This site on a cytoplasmic protein from an unclassified Fibrobacter mixes aromatic and aliphatic side chains with acidic ones, mostly on loops. A binder has to cover the nonpolar surface while providing partners for the charges and backbone groups beside it. The binder here is a nanobody of 124 residues, numbered sequentially along the chain and not by an antibody scheme. All structures and binding outcomes below are computed predictions, not measurements.

Target sequence: MTILLYMNFDELHKLSFKNRGVLSTATQCGCFYCKRLFAPSEITEWTDDGEETALCPYCSIDSVIPNLDNTLNAELLETMNQKFF

Starting nanobody: QVQLQESGGGLVQAGGSLRLSCAASGRTFSNFPIGWFRQAPGKEREFVAAVIWSIDIIYYADSVKGRFTISRDNAKNTVFLQMNSLKPEDTAVYYCAGGYSGARLRRGDYYNYWGKGTQVTVSS

This is the structural model for those sequences.
Amino acid sequence: MTILLYMNFDELHKLSFKNRGVLSTATQCGCFYCKRLFAPSEITEWTDDGEETALCPYCSIDSVIPNLDNTLNAELLETMNQKFF
Amino acid sequence: QVQLQESGGGLVQAGGSLRLSCAASGRTFSNFPIGWFRQAPGKEREFVAAVIWSIDIIYYADSVKGRFTISRDNAKNTVFLQMNSLKPEDTAVYYCAGGYSGARLRRGDYYNYWGKGTQVTVSS
Repeated sequence: MTILLYMNFDELHKLSFKNRGVLSTATQCGCFYCKRLFAPSEITEWTDDGEETALCPYCSIDSVIPNLDNTLNAELLETMNQKFF
Repeated sequence: QVQLQESGGGLVQAGGSLRLSCAASGRTFSNFPIGWFRQAPGKEREFVAAVIWSIDIIYYADSVKGRFTISRDNAKNTVFLQMNSLKPEDTAVYYCAGGYSGARLRRGDYYNYWGKGTQVTVSS
């Protein structure tokens, strides 16, 4: 059962906030600003407000979300980009 | 610590224009938004416009799009809000804010530096 069948885009957007814990267990993530997919191990910078929110290693925007249930792909990132940027 | 100071508010007739300035001092992160918010008496603070310094991204609230223009000085420490075609419903205290989240730039609770505000009053 994929939990993402029930998540709306606002809930996916929340996964870009205070996501250090979730990202530590994920094998893939993506940025919905620059629409790149990458490994969480590439993340080297975190927000100054407690270092709990990832900054994209390519564009520096805190729009990184983890791949849950293999649903993260370029099309989802594009949709998220258009909704939130 | 970032310090923000607004200026340029005042009283103007409907249809008129004002230009607000936000002077920033201290450390400024290139990926953090600088935004304008406003609050009318008895109402919640609402998003007006924002820019992300490092990538020159600009957003407007629907209620001001086409009438307001956000810009910045290439000397890097001042953001402007040009307000044209002003309406009485634009009357509010306008705040400049510095944030830490580009992905949530429309939400005031993701801004941790705030100016004191400047009053804009639009009379009919």

Each step mutates the nanobody and compares the result with the working design, the best variant up to that point.

Step 1 is I55W in CDR2, where the isoleucine rests against target Y33 and I61. Under I55W, predicted affinity moves downward. The variant cannot be placed on the target with confidence, possibly because the indole is too large for this spot.

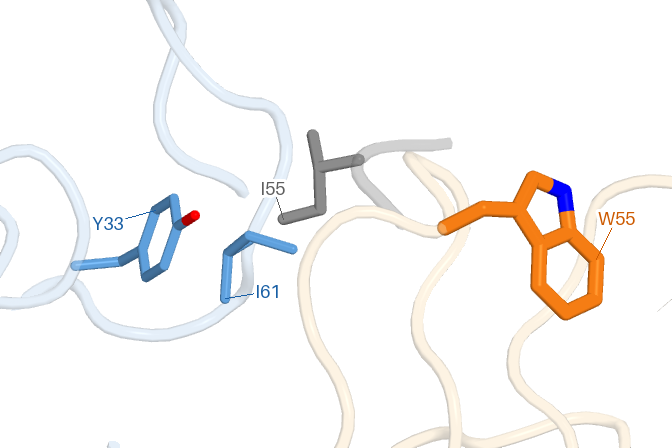
I55W overlaid on the earlier pose near target Y33 and I61, with the old side chain gray, the new one orange and target residues blue. Each close-up shows one of several predicted models, with close polar atoms joined by dashes; the discussion ignores those that don't recur across predictions.

Step 2 is Y59W+A103Y. In CDR2, Y59 lies against target F85 and hydrogen-bonds to its backbone. In CDR3, A103 bonds through its backbone to target H13 and D62 and touches target F32, D62 and S63. Against the working design, the variant loses on predicted affinity. Its binding mode is uncertain. Crowding at the enclosed alanine is plausible, although both side chains grow and either could be responsible.

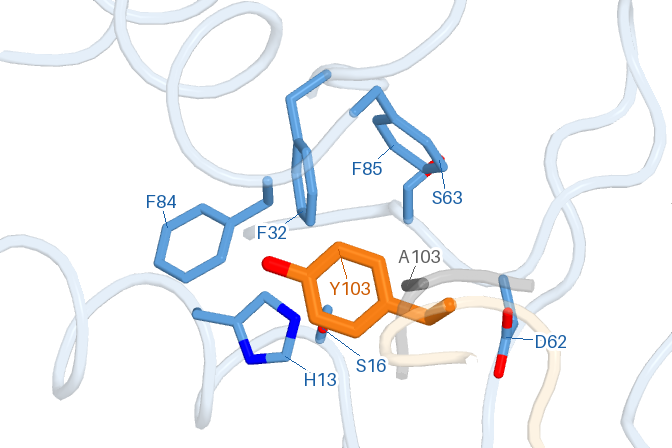
A103Y overlaid on the earlier pose near target H13, F32, D62 and S63.

Step 3 is Y100K+L105F in CDR3. Y100 sits against target D49, while L105 has no persistent contact. The binder with both mutations is predicted to outbind the working design, and replaces it. K100 only grazes target D49 and D62, F105 meets target F85, and binder I57 loses contact with target Y33. The new aromatic pairing may help, as may a positive charge near two aspartates, but their effects cannot be separated.

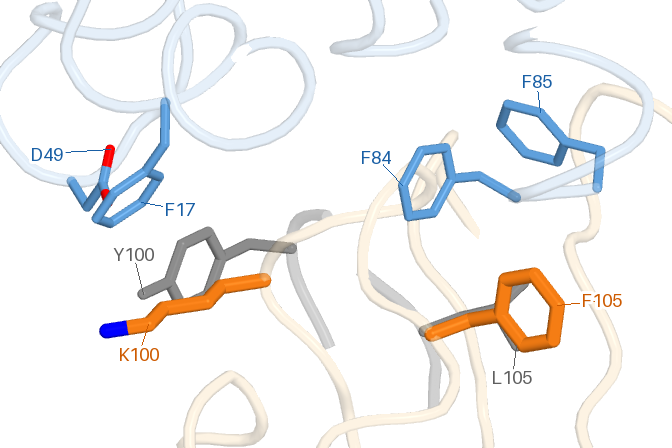
Y100K+L105F with target F17, D49, F84 and F85.

Step 4 is I55W+F105R, replacing residues that touch target Y33 and I61, and target F85, respectively. Following these mutations, the target is expected to be bound far worse. No reliable pose emerges. The drop exceeds that for I55W alone, which hints that arginine is a poor substitute for the ring, though the two steps start from different designs.

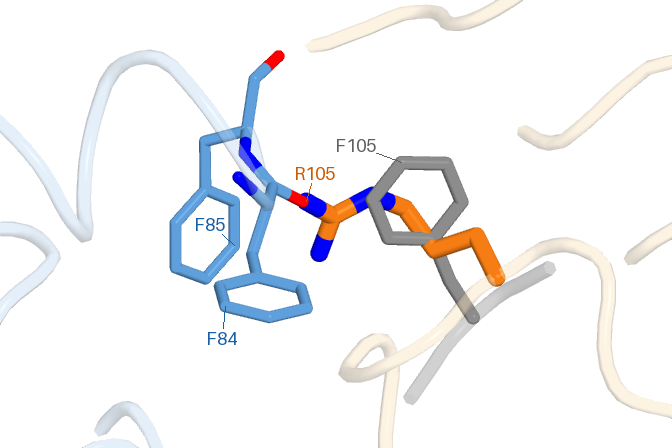
F105R overlaid on the earlier pose beside target F84 and F85.

Step 5 is R104G in CDR3. The arginine lies along target H13 and F17, hydrogen-bonds to S16 and the D62 backbone, and forms a salt bridge with D62. R104G is expected to weaken the complex. Glycine makes only a backbone bond to target F84. Binder A103 shifts from target D62 to F85, Y59 leaves F85, I57 regains Y33, and R107 pairs with target D10. These new contacts apparently cannot replace a side chain that supplies both charge and nonpolar surface.

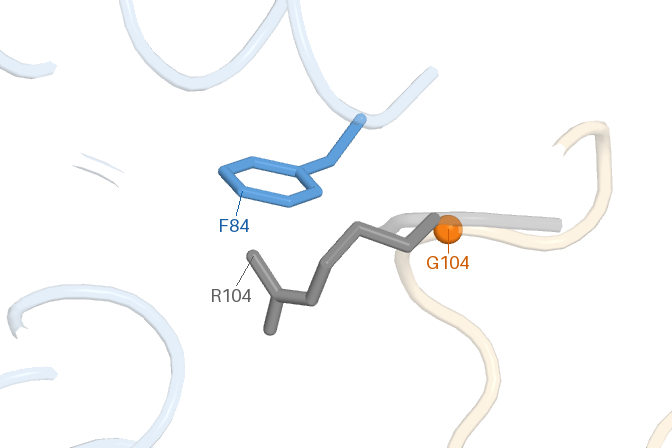
R104G near target F84, with the old binder overlaid on the new pose.

Step 6 is N31T+G99S. In CDR1, N31 touches target S60 and hydrogen-bonds to its backbone, while G99 in CDR3 makes no lasting contact. The variant's predicted affinity comes out far behind that of the working design. Its placement is unresolved. Threonine may be too short to keep the bond, or serine may disturb a loop shape that depends on glycine.

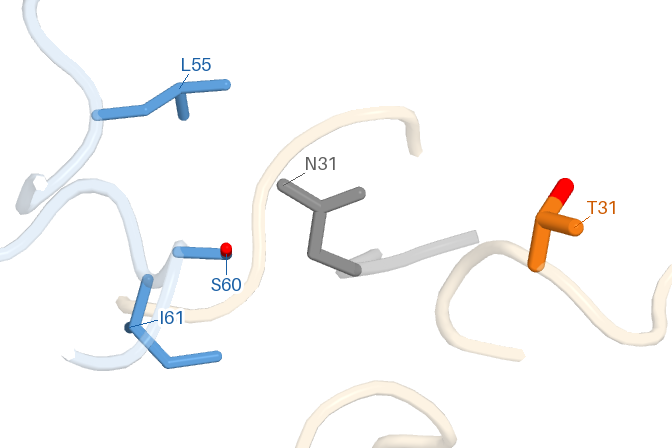
N31T overlaid on the earlier pose near target L55, S60 and I61.

Step 7 is N31Q+F32L in CDR1, altering the partner of target S60 and the binder phenylalanine that touches target T47. Under this pair, modelled affinity falls. The pose is again uncertain. Glutamine keeps the amide but carries it one carbon farther out, which could spoil the bond geometry, although F32L may also contribute.

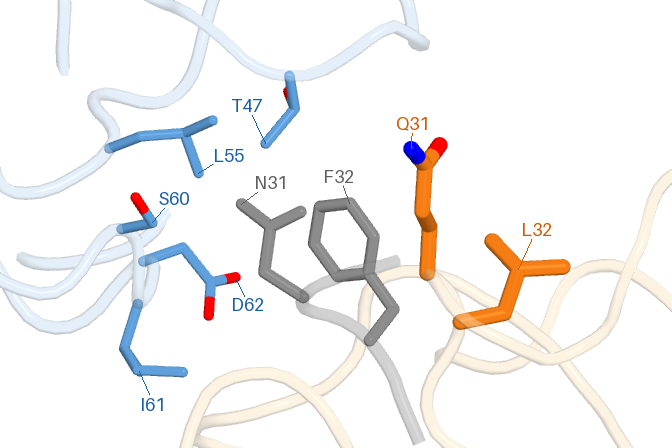
N31Q+F32L overlaid on the earlier pose near target T47, S60 and I61.

Step 8 is F32L+I55V, shrinking the residue on target T47 and the one on target Y33 and I61. The variant wins on predicted affinity and becomes the working design. L32 has no stable contact, and V55 keeps both partners. Binder I57 now reaches target Y33 and F85, while Y59 stops resting on F85. The smaller valine may let CDR2 settle differently, but neither mutation is isolated. Tolerance of F32L here points to N31Q as the likelier liability in step 7.

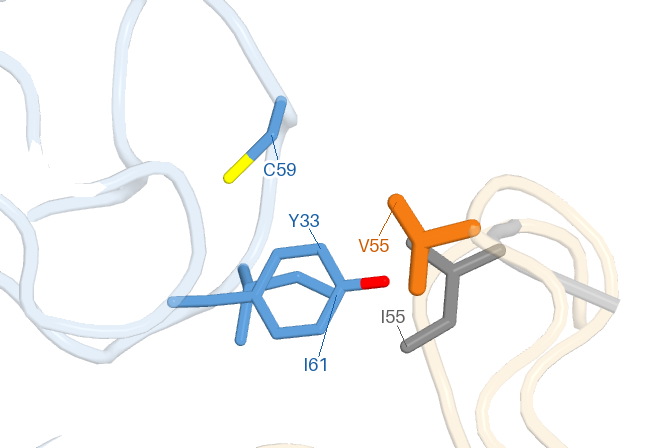
I55V with target Y33, C59 and I61.

Step 9 is W53L+R107D, in CDR2 and CDR3, at positions that do not consistently touch the target. This binder is predicted to outperform the working design, and both mutations are carried forward. Neither new residue engages the target. Binder Y59 returns to target F85 as I57 leaves it, and binder R27 loses a salt bridge with target D48. The contacts do not explain the gain.

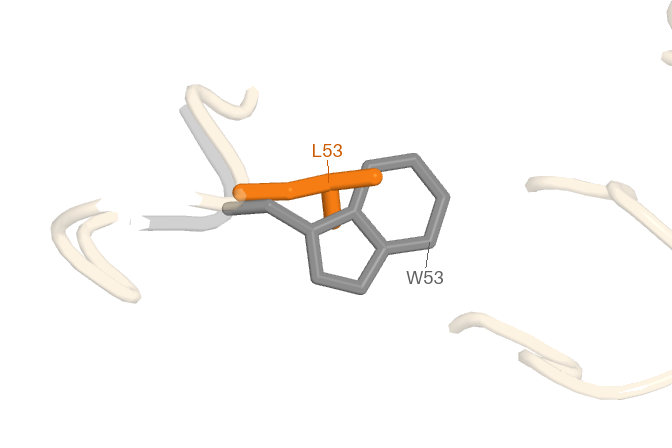
W53L, with no target residue close enough to be drawn.

Step 10 is A103P. The alanine bonds through its backbone to target H13 and D62 and fits against D62 and S63. Following A103P, the target is expected to be bound far worse. No dependable pose is found. Proline removes the backbone NH and restricts the chain, so it probably disrupts this hydrogen-bonded stretch of CDR3.

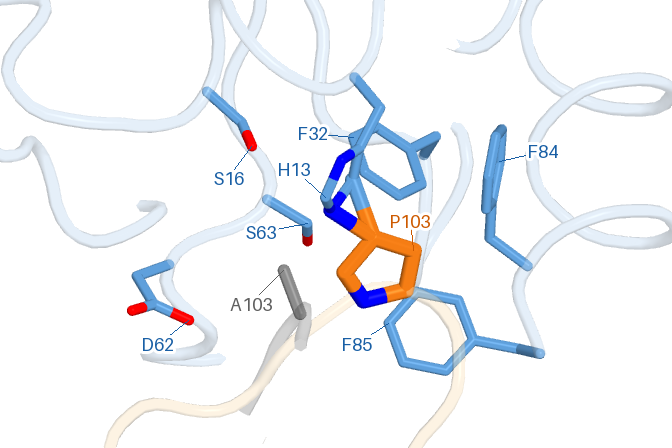
A103P with target H13, F32, D62 and S63.

Step 11 is S54V+A103G, changing the same alanine and a CDR2 serine that brushes target C59 and I61. The pair is expected to weaken the complex greatly. The binding mode is unclear. Glycine removes the methyl group and may loosen the loop, but valine could equally crowd position 54.

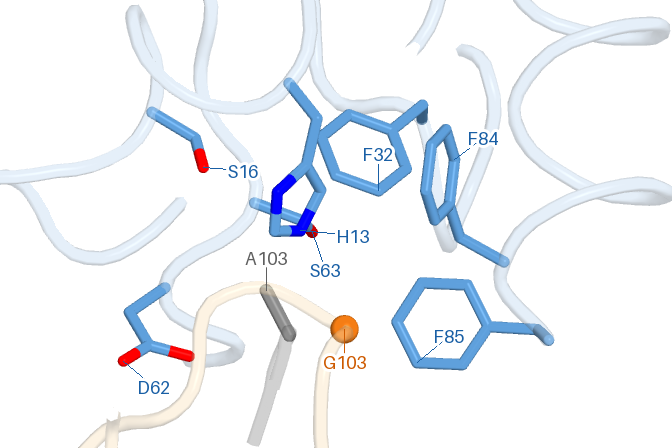
A103G with target H13, F32, D62 and S63.

Step 12 is I52L+A103P. In CDR2, I52 lightly touches target I61, and A103 holds its contacts with target H13, D62 and S63. Predicted affinity comes out far behind that of the working design. The variant has no settled pose. Since proline alone gives a large loss, little can be learned about I52L.

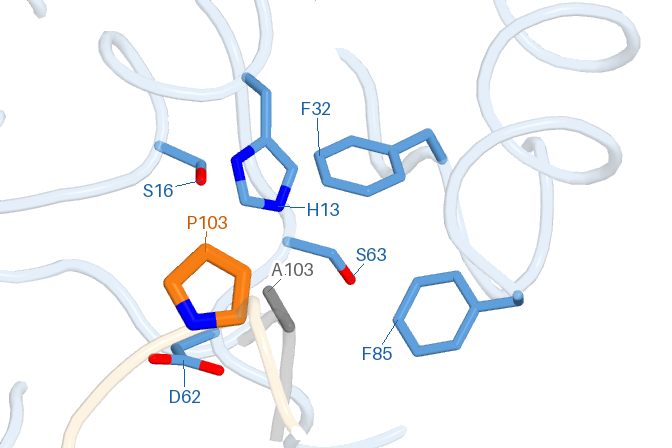
A103P overlaid on the earlier pose near target H13, D62 and S63.

Step 13 is I57F in CDR2, where the isoleucine now only skims target Y33. Under I57F, predicted affinity moves upward, and the variant becomes the working design. F57 lies against both target Y33 and F85, and binder I52 closes onto target I61. The ring probably spans a gap between two aromatics that isoleucine fills only inconsistently.

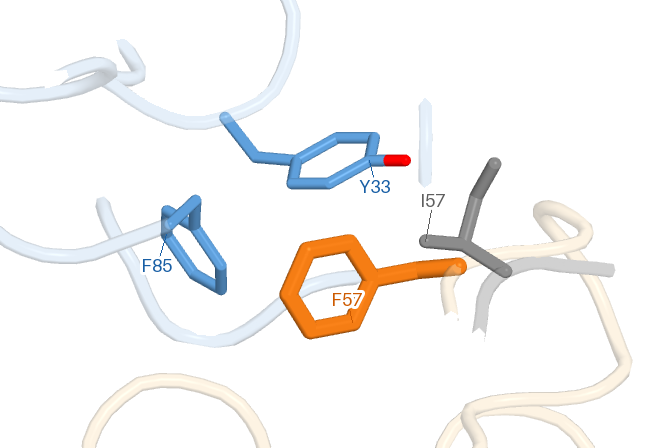
I57F with target Y33 and F85.

Step 14 is N31L+Y110A. N31 bonds to the target S60 backbone, and Y110 in CDR3 rests on target F17. Against the working design, the variant loses on predicted affinity. Neither replacement keeps a regular contact. Binder I52 moves from target I61 to F85, Y59 leaves F85, R104 slips off H13, and K100 gains a salt bridge with target D48. The lost hydrogen bond, the lost aromatic contact or both likely outweigh that gain.

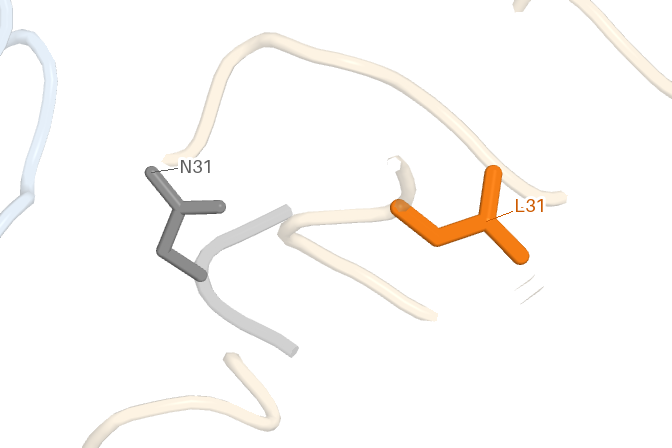
N31L, with the old binder overlaid on the new pose and no target residue close enough to be drawn.

Step 15 is I58T, at a CDR2 position with no sustained target contact. The binder with I58T roughly matches the working design in predicted affinity and is not adopted. Threonine also stays clear of the target, which probably explains the indifference.

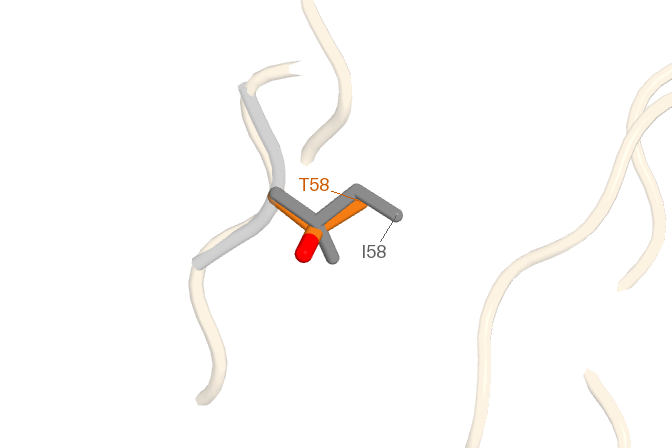
I58T, with no target residue close enough to be drawn.

Step 16 is I52E+R106Y. I52 sits against target I61, and R106 in CDR3 hydrogen-bonds to the target F84 backbone. Following these mutations, the target is expected to be bound far worse. The complex cannot be modelled with confidence. A carboxylate would suit the nonpolar I61 poorly, and tyrosine may not reproduce the arginine's bond, so either could account for the loss.

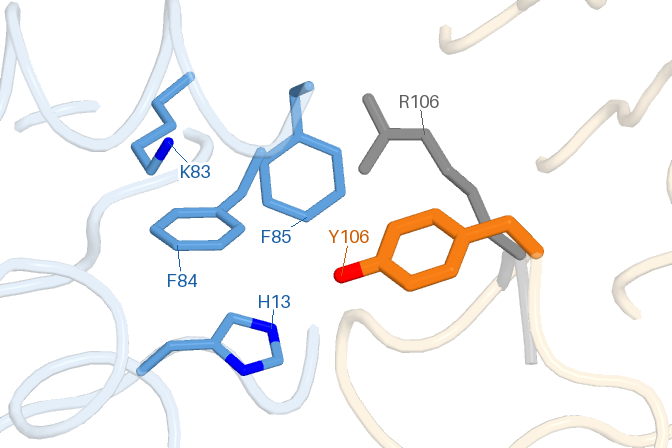
R106Y overlaid on the earlier pose near target H13, K83, F84 and F85.

Step 17 is F105E, replacing the CDR3 ring that meets target F85. This mutation is expected to weaken the complex sharply. No trustworthy pose results. Together with the variant carrying F105R, this suggests that the position needs nonpolar surface and accepts neither charge well.

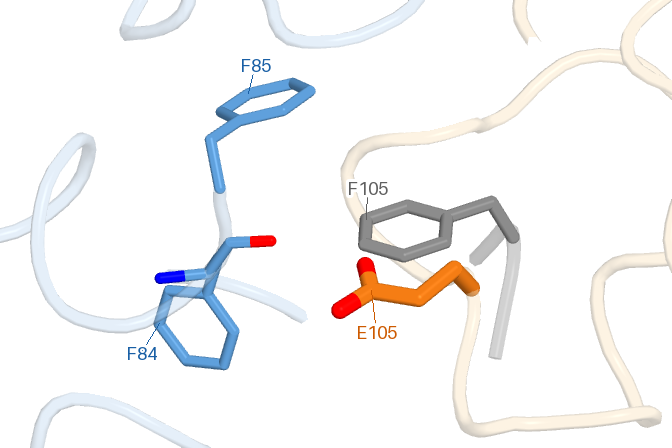
F105E with target F84 and F85.

Step 18 is F57L+Y59F. F57 touches target Y33 and F85, and Y59 touches F85. Predicted affinity comes out far behind that of the working design. L57 keeps Y33 but exchanges F85 for I61, F59 stays on F85, and binder I52 loses target I61. Removing the bridging ring is a likely cause, consistent with step 13, though the missing hydroxyl at 59 may also matter.

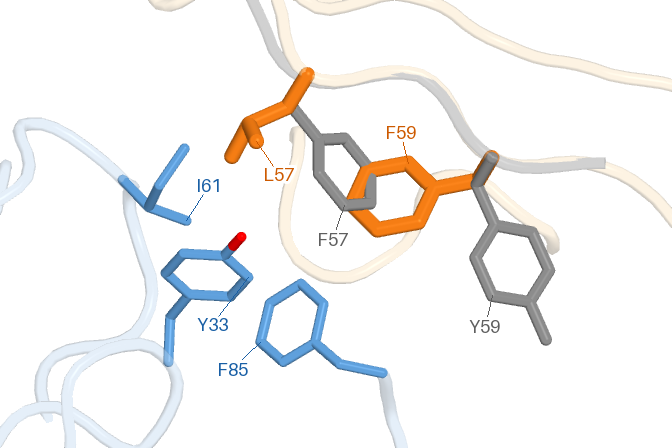
F57L+Y59F near target Y33, I61 and F85, with the old binder overlaid on the new pose.

The best design overall is that of step 13, carrying F32L+W53L+I55V+I57F+Y100K+L105F+R107D. It is predicted to bind far better than the starting nanobody, and its interface is modelled with confidence.

Final nanobody: QVQLQESGGGLVQAGGSLRLSCAASGRTFSNLPIGWFRQAPGKEREFVAAVILSVDFIYYADSVKGRFTISRDNAKNTVFLQMNSLKPEDTAVYYCAGGKSGARFRDGDYYNYWGKGTQVTVSS

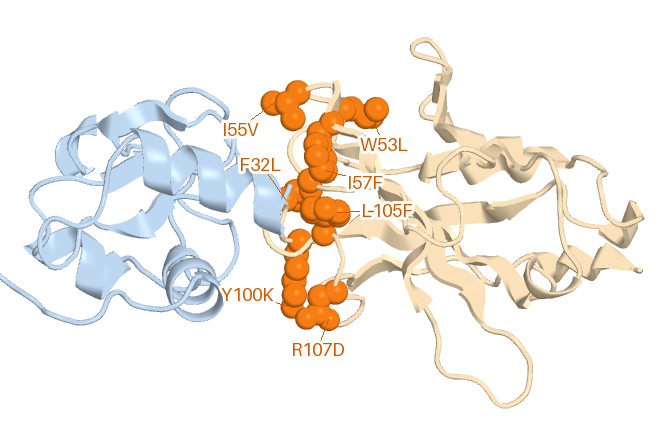
The final complex, with the target pale blue, the binder pale orange and side chains that differ from the start as orange spheres.

For this target, the predictions favor a polar anchor flanked by nonpolar contacts. Binder S101, G102 and A103 hydrogen-bond to target D62, while R104 adds a salt bridge and lies along target H13 and F17. Arginine is favored over glycine at 104, and alanine over proline at 103. On the nonpolar side, binder F57, Y59 and F105 surround target F85, F57 also reaches Y33, and the compact aliphatic I52 and V55 cover target I61.

The predictions also support keeping binder N31 on the target S60 backbone, R106 on the F84 backbone and Y110 on F17, although these are only ever mutated in pairs. They argue most directly against tryptophan at 55, proline at 103, glycine at 104 and glutamate at 105, and more tentatively against other replacements for A103, leucine at 57 and charge at 52.